Target: transcriptional regulator, MarR family, from Leptospiraceae.

Target sequence: MAKRFSGNSDELAQVDAYVKLMRCADTVQGILARNAEANGLTLSQLGVLEILLHLGPQNQKDLAGKILRSGANMTTIIDNLEKRDFVRRSRDEADRRTIRVELTATGESLISAIFPLHMNNIYRMMGALNKEELETLANLTRKLGLAARPRMSV

Starting binder, a minibinder of 89 residues: MKFSDKKPMPILLQVEYEGKKRNFTGLVRGDKILSAKEPKSLSFDTAEELLEKAKSGEPIPISEELEKLLEKEFEKQKKLYESYFKNFE

This is the structural model for those sequences.
């Protein structure tokens, strides 16, 4: 008898945690996106540029796997960046079917200036939590994310 | 992330100096700070404004104490950049 109430309480906690997680993620992404827009970039565009800055030239498929935003249209992102002269495409000499993406000098200058600001925005937002809370959050989100793989095929 | 040995790169360095939090835009190459300037304001403006602030910030006399604080903060930022980019591998 008491266990039916306990089961309903567990389901309420599951839904509550889900809603709060999604609302928090939307709020954080919204703030970061507004800051990227102040520098003329979408958050996905910033993500591509920072990966190219850190890792150097990448093929387009590898870029798609590395950015944090799943479902992003990598071709559209690269098209827009190339149109603005922030990246260039070329065929890989070793595999001419592969599209290689790399920063231009203009793109490198841009992301080098923006990336410190992006990191500072992350620091300020996450500063709402103390160290112990941050460690707990990181552990819980990792645990939840790993449990969702690979059952989340769409 | 590896800071280029050939091309200067801007970086934000925050230190506590003389009892105040102070923000510097540093230009770094490899493991070395080439210059640092305290900008008039720190804002999330366009890349052009950040680059101009790095170039046009007022010179600050750099005591040996301040230089050590900036170097310590630079080492911290290198570790933070490395940790951040681990999440993309």
């Amino acid at each position: 008898m008491a266990k039916r109430f306990s089961g309903n309480s567990d389901e309420l906690a599951q839904v509550d945690a889900y809603v709060k997680l999604m609302r928090c993620a939307d709020t954080v992404q919204g703030i970061l996106a507004r800051n990227a827009e102040a520098n003329g970039l979408t958050l996905s565009q910033l993500g591509v540029l920072e990966i190219l800055l850190h890792l150097g030239p990448q093929n387009q498929k590898d870029l798609a796997g590395k950015i944090l935003r799943s479902g992003a249209n990598m071709t559209t992102i690269i098209d827009n960046l190339e149109k603005r002269d922030f990246v260039r495409r070329s065929r890989d000499e070793a595999d001419r079917r592969t599209i290689r993406v790399e920063l231009t000098a203009t793109g490198e200058s841009l992301i080098s200036a923006i990336f410190p600001l992006h990191m500072n925005n992350i620091y300020r937002m996450m500063g709402a939590l103390n160290k112990e809370e941050l460690e707990t959050l990181a552990n819980l989100t990792r645990k939840l994310g790993l449990a969702a793989r690979p059952r989340m095929s769409v | 992330m590896k800071f280029s040995d050939k091309k200067p790169m801007p970086i934000l360095l925050q230190v506590e100096y003389e009892g105040k939090k102070r923000n510097f835009t540093g230009l770094v190459r490899g493991d070395k700070i080439l210059s640092a300037k305290e900008p008039k304001s720190l804002s999330f403006d366009t890349a052009e404004e950040l680059l101009e602030k790095a170039k046009s910030g007022e010179p600050i006399p750099i005591s040996e104490e301040l230089e050590k604080l900036l170097e310590k903060e630079f080492e911290k930022q290198k570790k933070l950049y490395e940790s951040y980019f681990k999440n993309f591998e």

All structures and outcomes here are computed, not measured, so every statement about binding is a prediction drawn from a model.

The first variant carries p.Leu42Phe, a replacement in a binder loop. The complex formed by the target and the binder bearing it is likely tighter than with the starting design, and the variant becomes the current lead. The starting design has no trustworthy modelled placement on the target, so there are no old contacts to compare. In the new model Phe42 itself makes no lasting contact with the target. The replacement swaps one greasy side chain for a larger, aromatic one, but the contacts do not explain the gain.

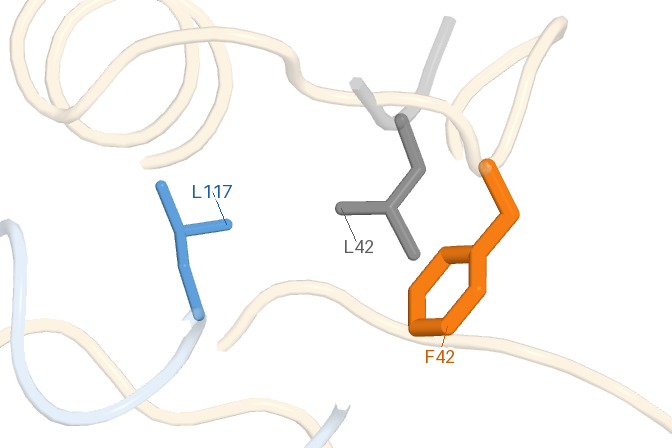
Close-up of p.Leu42Phe, with the old side chain in gray, the new one in orange and target residue Leu117 in blue. In every panel, a dashed line is a polar contact in that particular model; some don't hold up in repeat predictions, and the text doesn't count them.

The next variant has p.Gln77Glu, in the binder's second helix. Predicted affinity of the binder for the target decreases, with the current lead as reference, and the lead stays as it was. In the lead, Gln77 hydrogen-bonds to the target's Tyr123 and also rests against it. With Glu77 the model gives no reliable placement, so the fate of that pairing cannot be read. Glutamate is close to glutamine in size but brings a negative charge, which may be what this spot tolerates poorly.

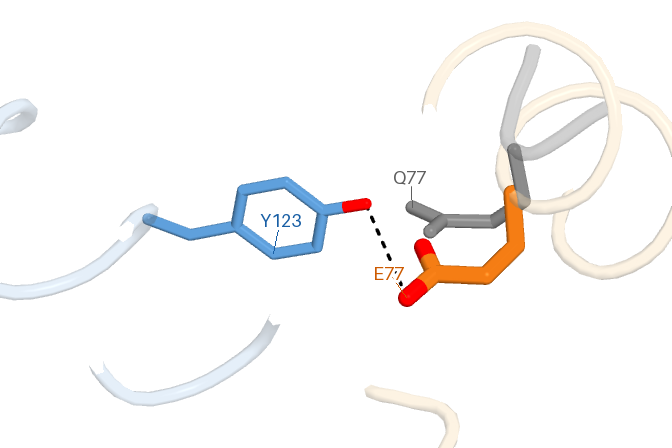
Close-up of p.Gln77Glu beside target residue Tyr123.

Now p.Tyr81Met, also in the second helix. For the binder in complex with the target, this is computed to be a strongly affinity-reducing change, and it is not carried forward. Tyr81 of the lead lies against the target's Phe115 and Met119. The methionine variant has no dependable pose, so no replacement contacts can be listed. Methionine is greasy but has no ring, and the loss of the aromatic face is a plausible reason for the drop.

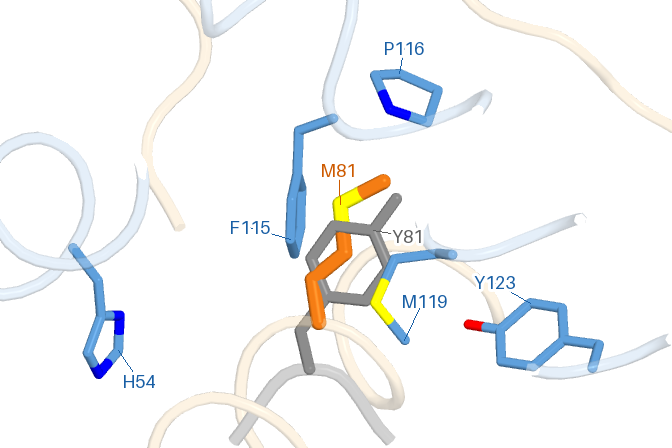
Close-up of p.Tyr81Met, with target residues His54, Phe115, Pro116, Met119 and Tyr123.

Two replacements come together in the following variant: p.Asp45Glu in a loop and p.Phe88Ala near the end of the second helix. Computed for the pair: much weaker binding to the target. The current lead is kept. Its Asp45 only grazes the target's Ala38 and Asn39, while Phe88 sits against the target's Ile51 and Leu68. The variant's placement is too uncertain to show what remains. Alanine is far smaller than phenylalanine and would leave much of that greasy contact unfilled, but the pair is tried only together, so the loss cannot be assigned to either replacement.

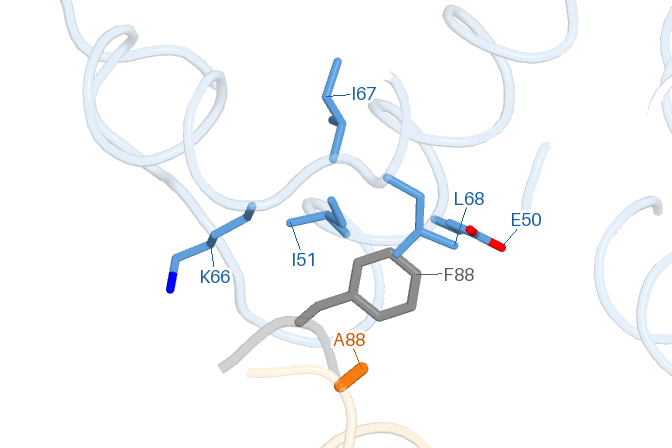
Close-up of p.Phe88Ala, the variant laid onto the earlier design's pose, with target residues Glu50, Ile51, Lys66, Ile67 and Leu68.

Position 81 returns with p.Tyr81Leu. Entry for this replacement, predicted standing against the current lead: underperforms it by a wide margin. The lead is unchanged. The contacts at stake are again those of Tyr81 with the target's Phe115 and Met119, and again the model finds no firm pose for the variant. Leucine, like methionine, is greasy but not aromatic, so both results fit the inference that grease alone does not replace the ring here.

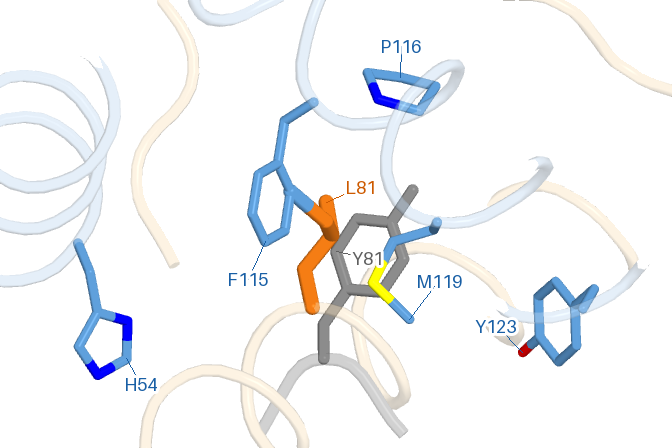
Close-up of p.Tyr81Leu, with target residues His54, Phe115, Pro116, Met119 and Tyr123.

The next replacement is p.Ala47Ile, in the binder's first helix. The complex formed by the target and this variant is likely much looser than with the current lead, which therefore stands. In the lead, the backbone of residue 47 hydrogen-bonds to the target's Asn39, and the small alanine side chain nestles against the target's Ala113 and Ile114. No trusted pose survives the change. Isoleucine is much bulkier than alanine, and there may be too little room for it this close to the target.

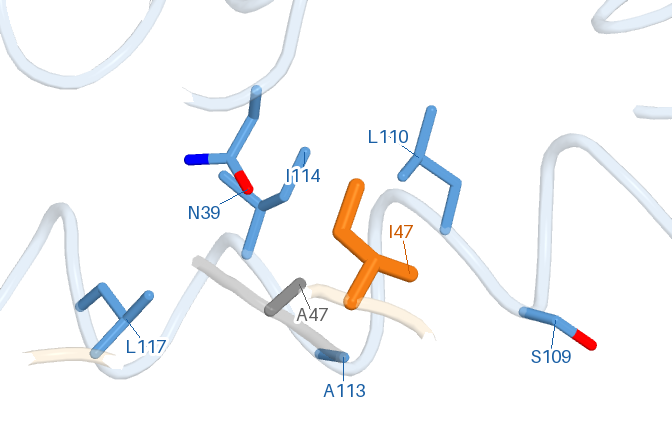
Close-up of p.Ala47Ile, the variant laid onto the earlier design's pose, with target residues Asn39, Ser109, Leu110, Ala113, Ile114 and Leu117.

In the loop before that helix, p.Phe44Tyr is tried. Predicted affinity following this replacement decreases sharply, with the current lead as reference, so Phe44 stays. It lies against the target's Leu117. The tyrosine variant cannot be placed with confidence, leaving its new surroundings unknown. Tyrosine keeps the ring but adds a polar hydroxyl, which may be unwelcome beside a greasy leucine.

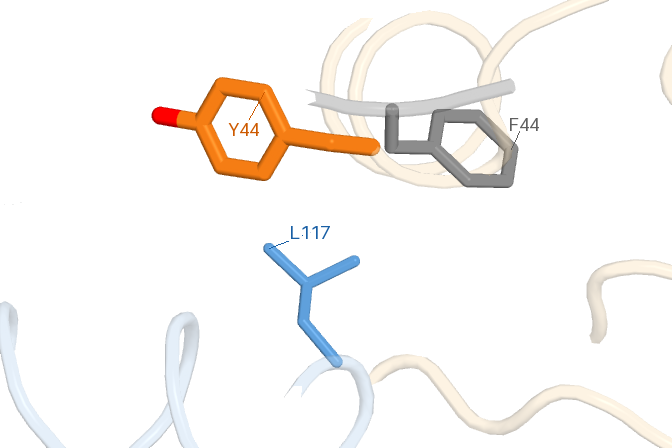
Close-up of p.Phe44Tyr, the variant laid onto the earlier design's pose, with target residue Leu117.

The next variant combines p.Met1Phe, at the binder's first residue, with p.Ala47Val in the first helix. For the binder in complex with the target, the combination is predicted to be an affinity-reducing change, and the lead does not move. Met1 has only a light touch on the target's His54. Ala47 makes the backbone hydrogen bond to the target's Asn39 and sits against Ala113 and Ile114. The variant has no clear pose. Valine is bulkier than alanine, in line with the crowding suspected for isoleucine, but the change at Met1 may also contribute.

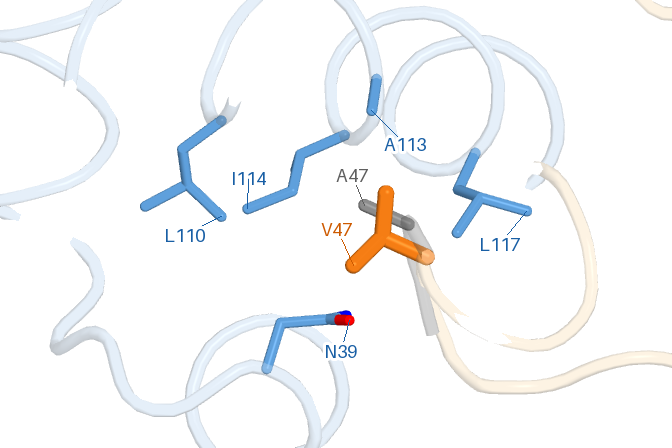
Close-up of p.Ala47Val, with target residues Asn39, Leu110, Ala113, Ile114 and Leu117.

Here p.Phe88Ile is tested alone in the second helix. Computed for this replacement: weaker binding to the target. The current lead keeps its Phe88, which rests on the target's Ile51 and Leu68. The model offers no settled pose for the isoleucine variant. Isoleucine is still greasy but smaller and without a ring, so it probably covers this patch less well than phenylalanine.

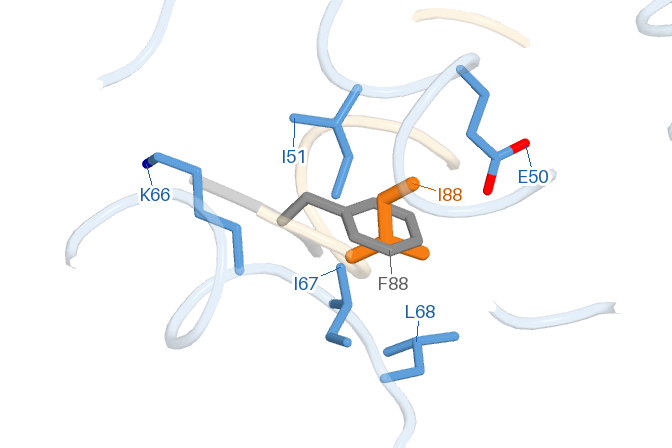
Close-up of p.Phe88Ile, the variant laid onto the earlier design's pose, with target residues Glu50, Ile51, Lys66, Ile67 and Leu68.

The following variant joins p.Lys7Ser, in a loop, with p.Tyr81Phe in the second helix. Entry for the pair, predicted standing against the current lead: falls far short of it. The lead is retained. There, Lys7 hydrogen-bonds to the target's Ser109, and Tyr81 lies against Phe115 and Met119. Neither set of contacts can be traced in the variant, whose pose is unreliable. Serine is shorter than lysine and uncharged, while phenylalanine keeps the ring of tyrosine but loses its hydroxyl. Either loss could matter, and this variant does not separate them.

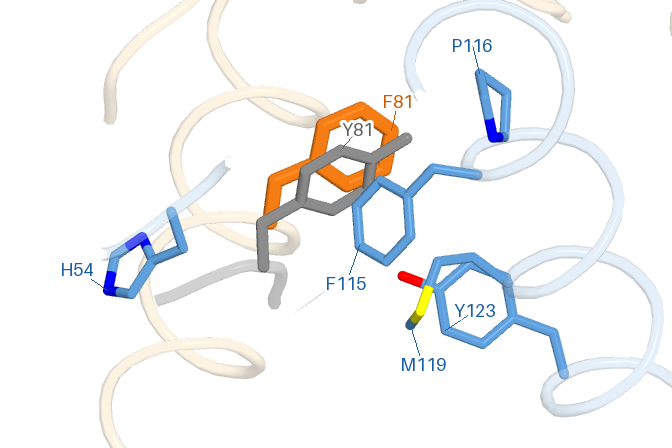
Close-up of p.Tyr81Phe, with target residues His54, Phe115, Pro116, Met119 and Tyr123.

On the binder's first strand comes p.Leu12Phe. The complex formed by the target and this variant is likely much looser than with the current lead, and Leu12 remains. It rests against the target's Pro116 and Asn120. With phenylalanine the modelled placement is no longer dependable. Both side chains are greasy, so the extra size of the ring is the likelier problem.

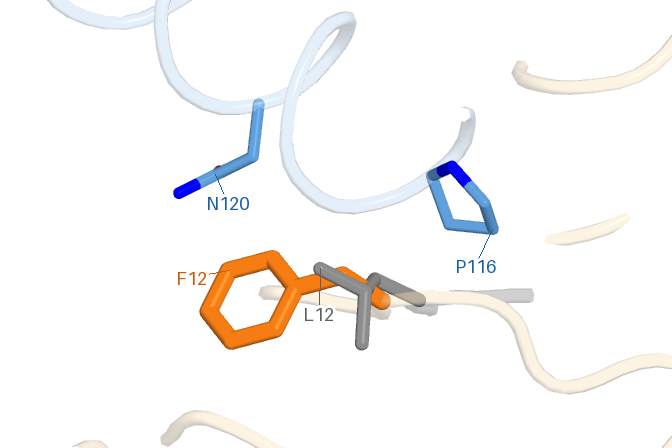
Close-up of p.Leu12Phe, with target residues Pro116 and Asn120.

Position 47 is tried again, this time with p.Ala47Gly. Predicted affinity of the binder for the target increases, with the current lead as reference, and this variant becomes the new lead. The backbone hydrogen bond from residue 47 to the target's Asn39 is kept, while the alanine's contacts with Ala113 and Ile114 disappear along with its methyl group. The gain despite the lost contact suggests that the smallest possible residue suits this spot.

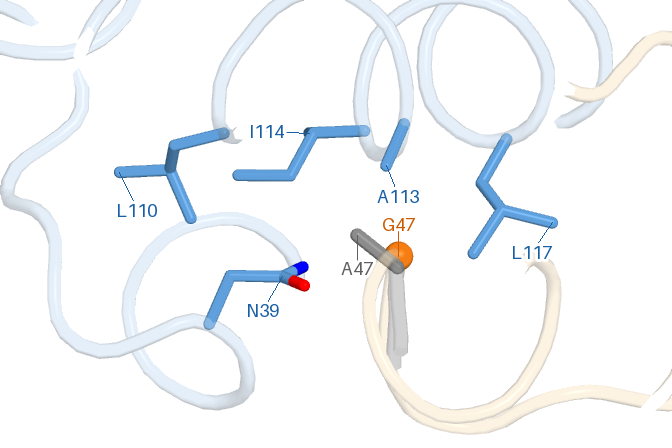
Close-up of p.Ala47Gly, with target residues Asn39, Leu110, Ala113, Ile114 and Leu117.

Built on the glycine lead, the next variant carries p.Glu48Gln in the first helix and p.Phe85Ile in the second. For the binder in complex with the target, this pair is computed to be a strongly affinity-reducing change, and it is set aside. In the lead, Glu48 has a marginal contact with the target's Ala113, whereas Phe85 lies against Glu50, His54 and Phe115. The variant's pose is not trustworthy. Losing the aromatic ring at 85 is a reasonable suspect because Phe85 has the broader contact, but the two replacements are not tested apart.

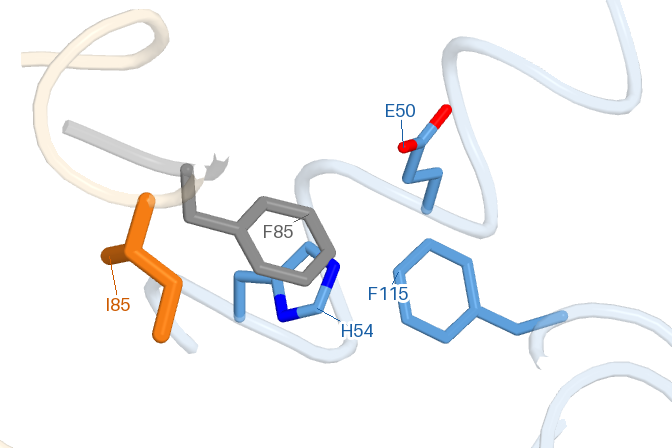
Close-up of p.Phe85Ile, with target residues Glu50, His54 and Phe115.

Next, p.Asp45Lys reverses the charge of a loop residue. Computed for this replacement: tighter binding to the target. It joins the glycine in the new lead. Lys45 grazes the target's Ala38 and Asn39 just as Asp45 does, so its own contacts do not account for the gain. Elsewhere, the backbone of Met1 gains a hydrogen bond to the target's His54, though whether this drives the improvement is unclear.

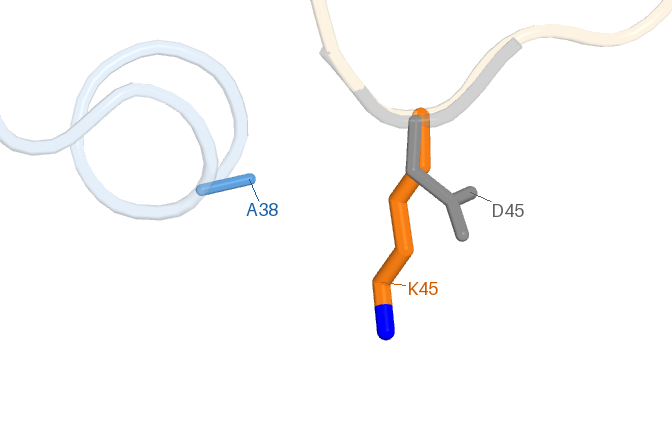
Close-up of p.Asp45Lys, with target residue Ala38.

One residue along the same loop, p.Thr46Trp is introduced. Entry for this replacement, predicted standing against the current lead: far behind it. Thr46 stays. It makes only slight contact with the target's Ala38, Asn39 and Leu117, and the tryptophan variant has no pose that can be relied on. Tryptophan is much larger than threonine, and the likeliest reading is that its bulk does not fit here.

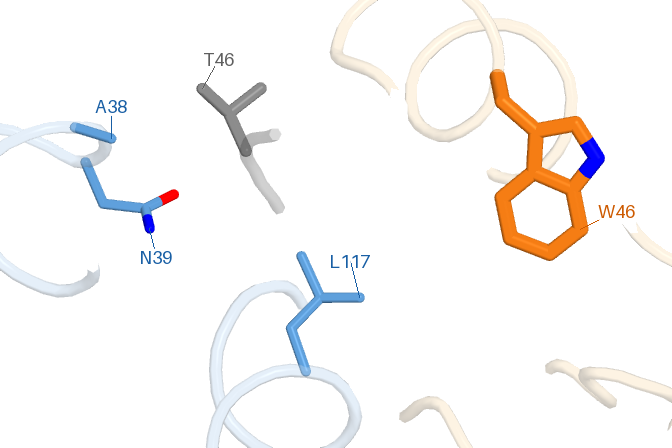
Close-up of p.Thr46Trp, the variant laid onto the earlier design's pose, with target residues Ala38, Asn39 and Leu117.

Two replacements away from the contact surface follow together: p.Pro39Val in a loop and p.Asn87Gln in the second helix. The complex formed by the target and the binder bearing both is likely tighter than with the current lead, so both are carried forward. Neither position holds a lasting contact with the target, before or after. Other binder residues shift instead: Phe42 now meets the target's Asn120, Gln77 rests on Tyr123, and Tyr84 hydrogen-bonds to His118, while Phe88 gives up Leu68. An indirect effect is plausible, but how it arises, and from which replacement, is not shown.

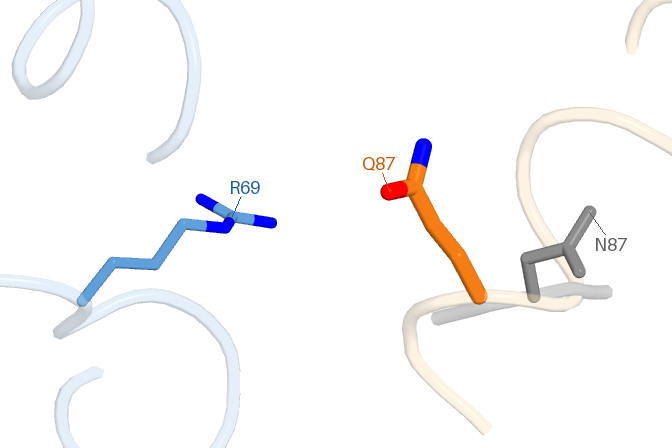
Close-up of p.Asn87Gln, with target residue Arg69.

The last variant places valine at position 47 of the new lead: p.Gly47Val. Predicted affinity following this replacement decreases strongly, with the current lead as reference, and Gly47 is kept. This time the new contacts can be read. Val47 touches the target's Ala113, but the backbone hydrogen bond to Asn39 is gone. Lys7 gains a salt bridge with the target's Glu108, Met9 moves onto Leu53 and Leu12 reaches Leu117. In exchange, Met1 loses Leu53, Met9 loses Ser112 and Pro10 loses Ala113. The added bulk at 47 probably displaces the binder, and the new contacts do not appear to compensate.

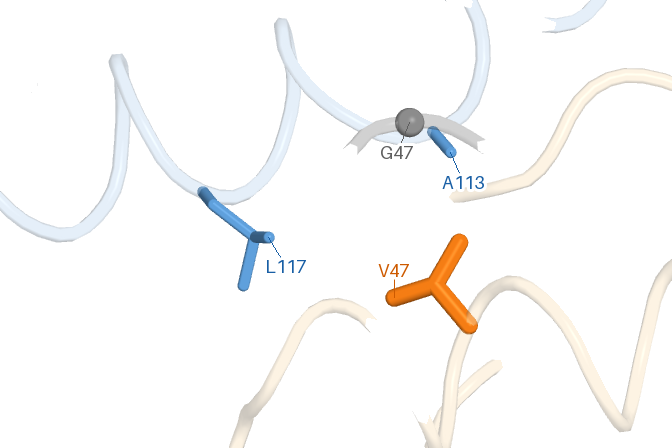
Close-up of p.Gly47Val, the old binder laid onto the new pose, with target residues Ala113 and Leu117.

The overall best is therefore the lead that combines p.Leu42Phe, p.Ala47Gly, p.Asp45Lys, p.Pro39Val and p.Asn87Gln. It is predicted to be far better than the starting design, and its modelled interface is a confident one.

Final binder: MKFSDKKPMPILLQVEYEGKKRNFTGLVRGDKILSAKEVKSFSFKTGEELLEKAKSGEPIPISEELEKLLEKEFEKQKKLYESYFKQFE

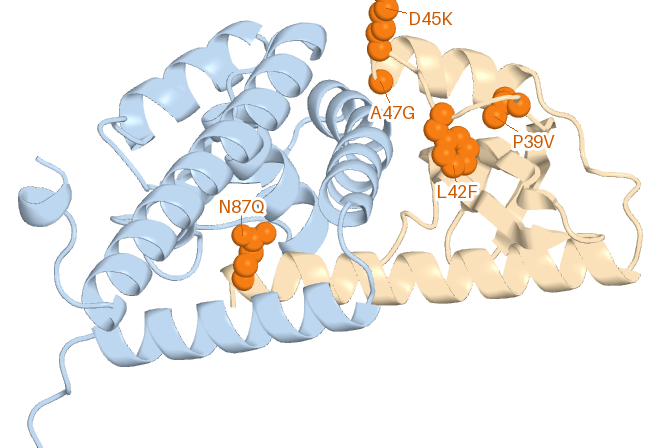
The whole final complex, with the target in pale blue, the binder in pale orange and the side chains that differ from the start shown as orange spheres.

What this target wants, as far as the predictions go, is a greasy, partly aromatic binder surface laid against its helices, with a few polar contacts around it. The second binder helix carries much of this. Position 81 favors tyrosine, against the target's Phe115 and Met119: methionine and leucine both fall far behind, while phenylalanine is tried only alongside the loss of Lys7 and remains unresolved. Position 88 favors phenylalanine, which in the final model reaches Glu50, Ile51, Lys66 and Ile67. Phe85 looks valuable too, though its only test is shared with a change at Glu48. Gln77 pairs with the target's Tyr123, and the predictions favor keeping it neutral there.

On the other side of the interface, Phe44 is favored over tyrosine beside the target's Leu117, and Leu12 over phenylalanine beside Pro116 and Asn120. Position 47 gives the clearest lesson: glycine is preferred, alanine is second, and valine or isoleucine is best avoided, since the backbone there meets the target's Asn39 at close quarters. Bulk is also disfavored at Thr46. Next to it, lysine at 45 is favored over aspartate, for reasons the contacts leave open.

Lys7, with its hydrogen bond to the target's Ser109, is worth keeping, but its own contribution is not isolated. Met9, Pro10, Leu50, Leu80 and Tyr84 also touch the target in the final model and are never varied, so their importance is untested. Finally, the gain from the joint change at 39 and 87 suggests that residues outside the interface deserve attention too.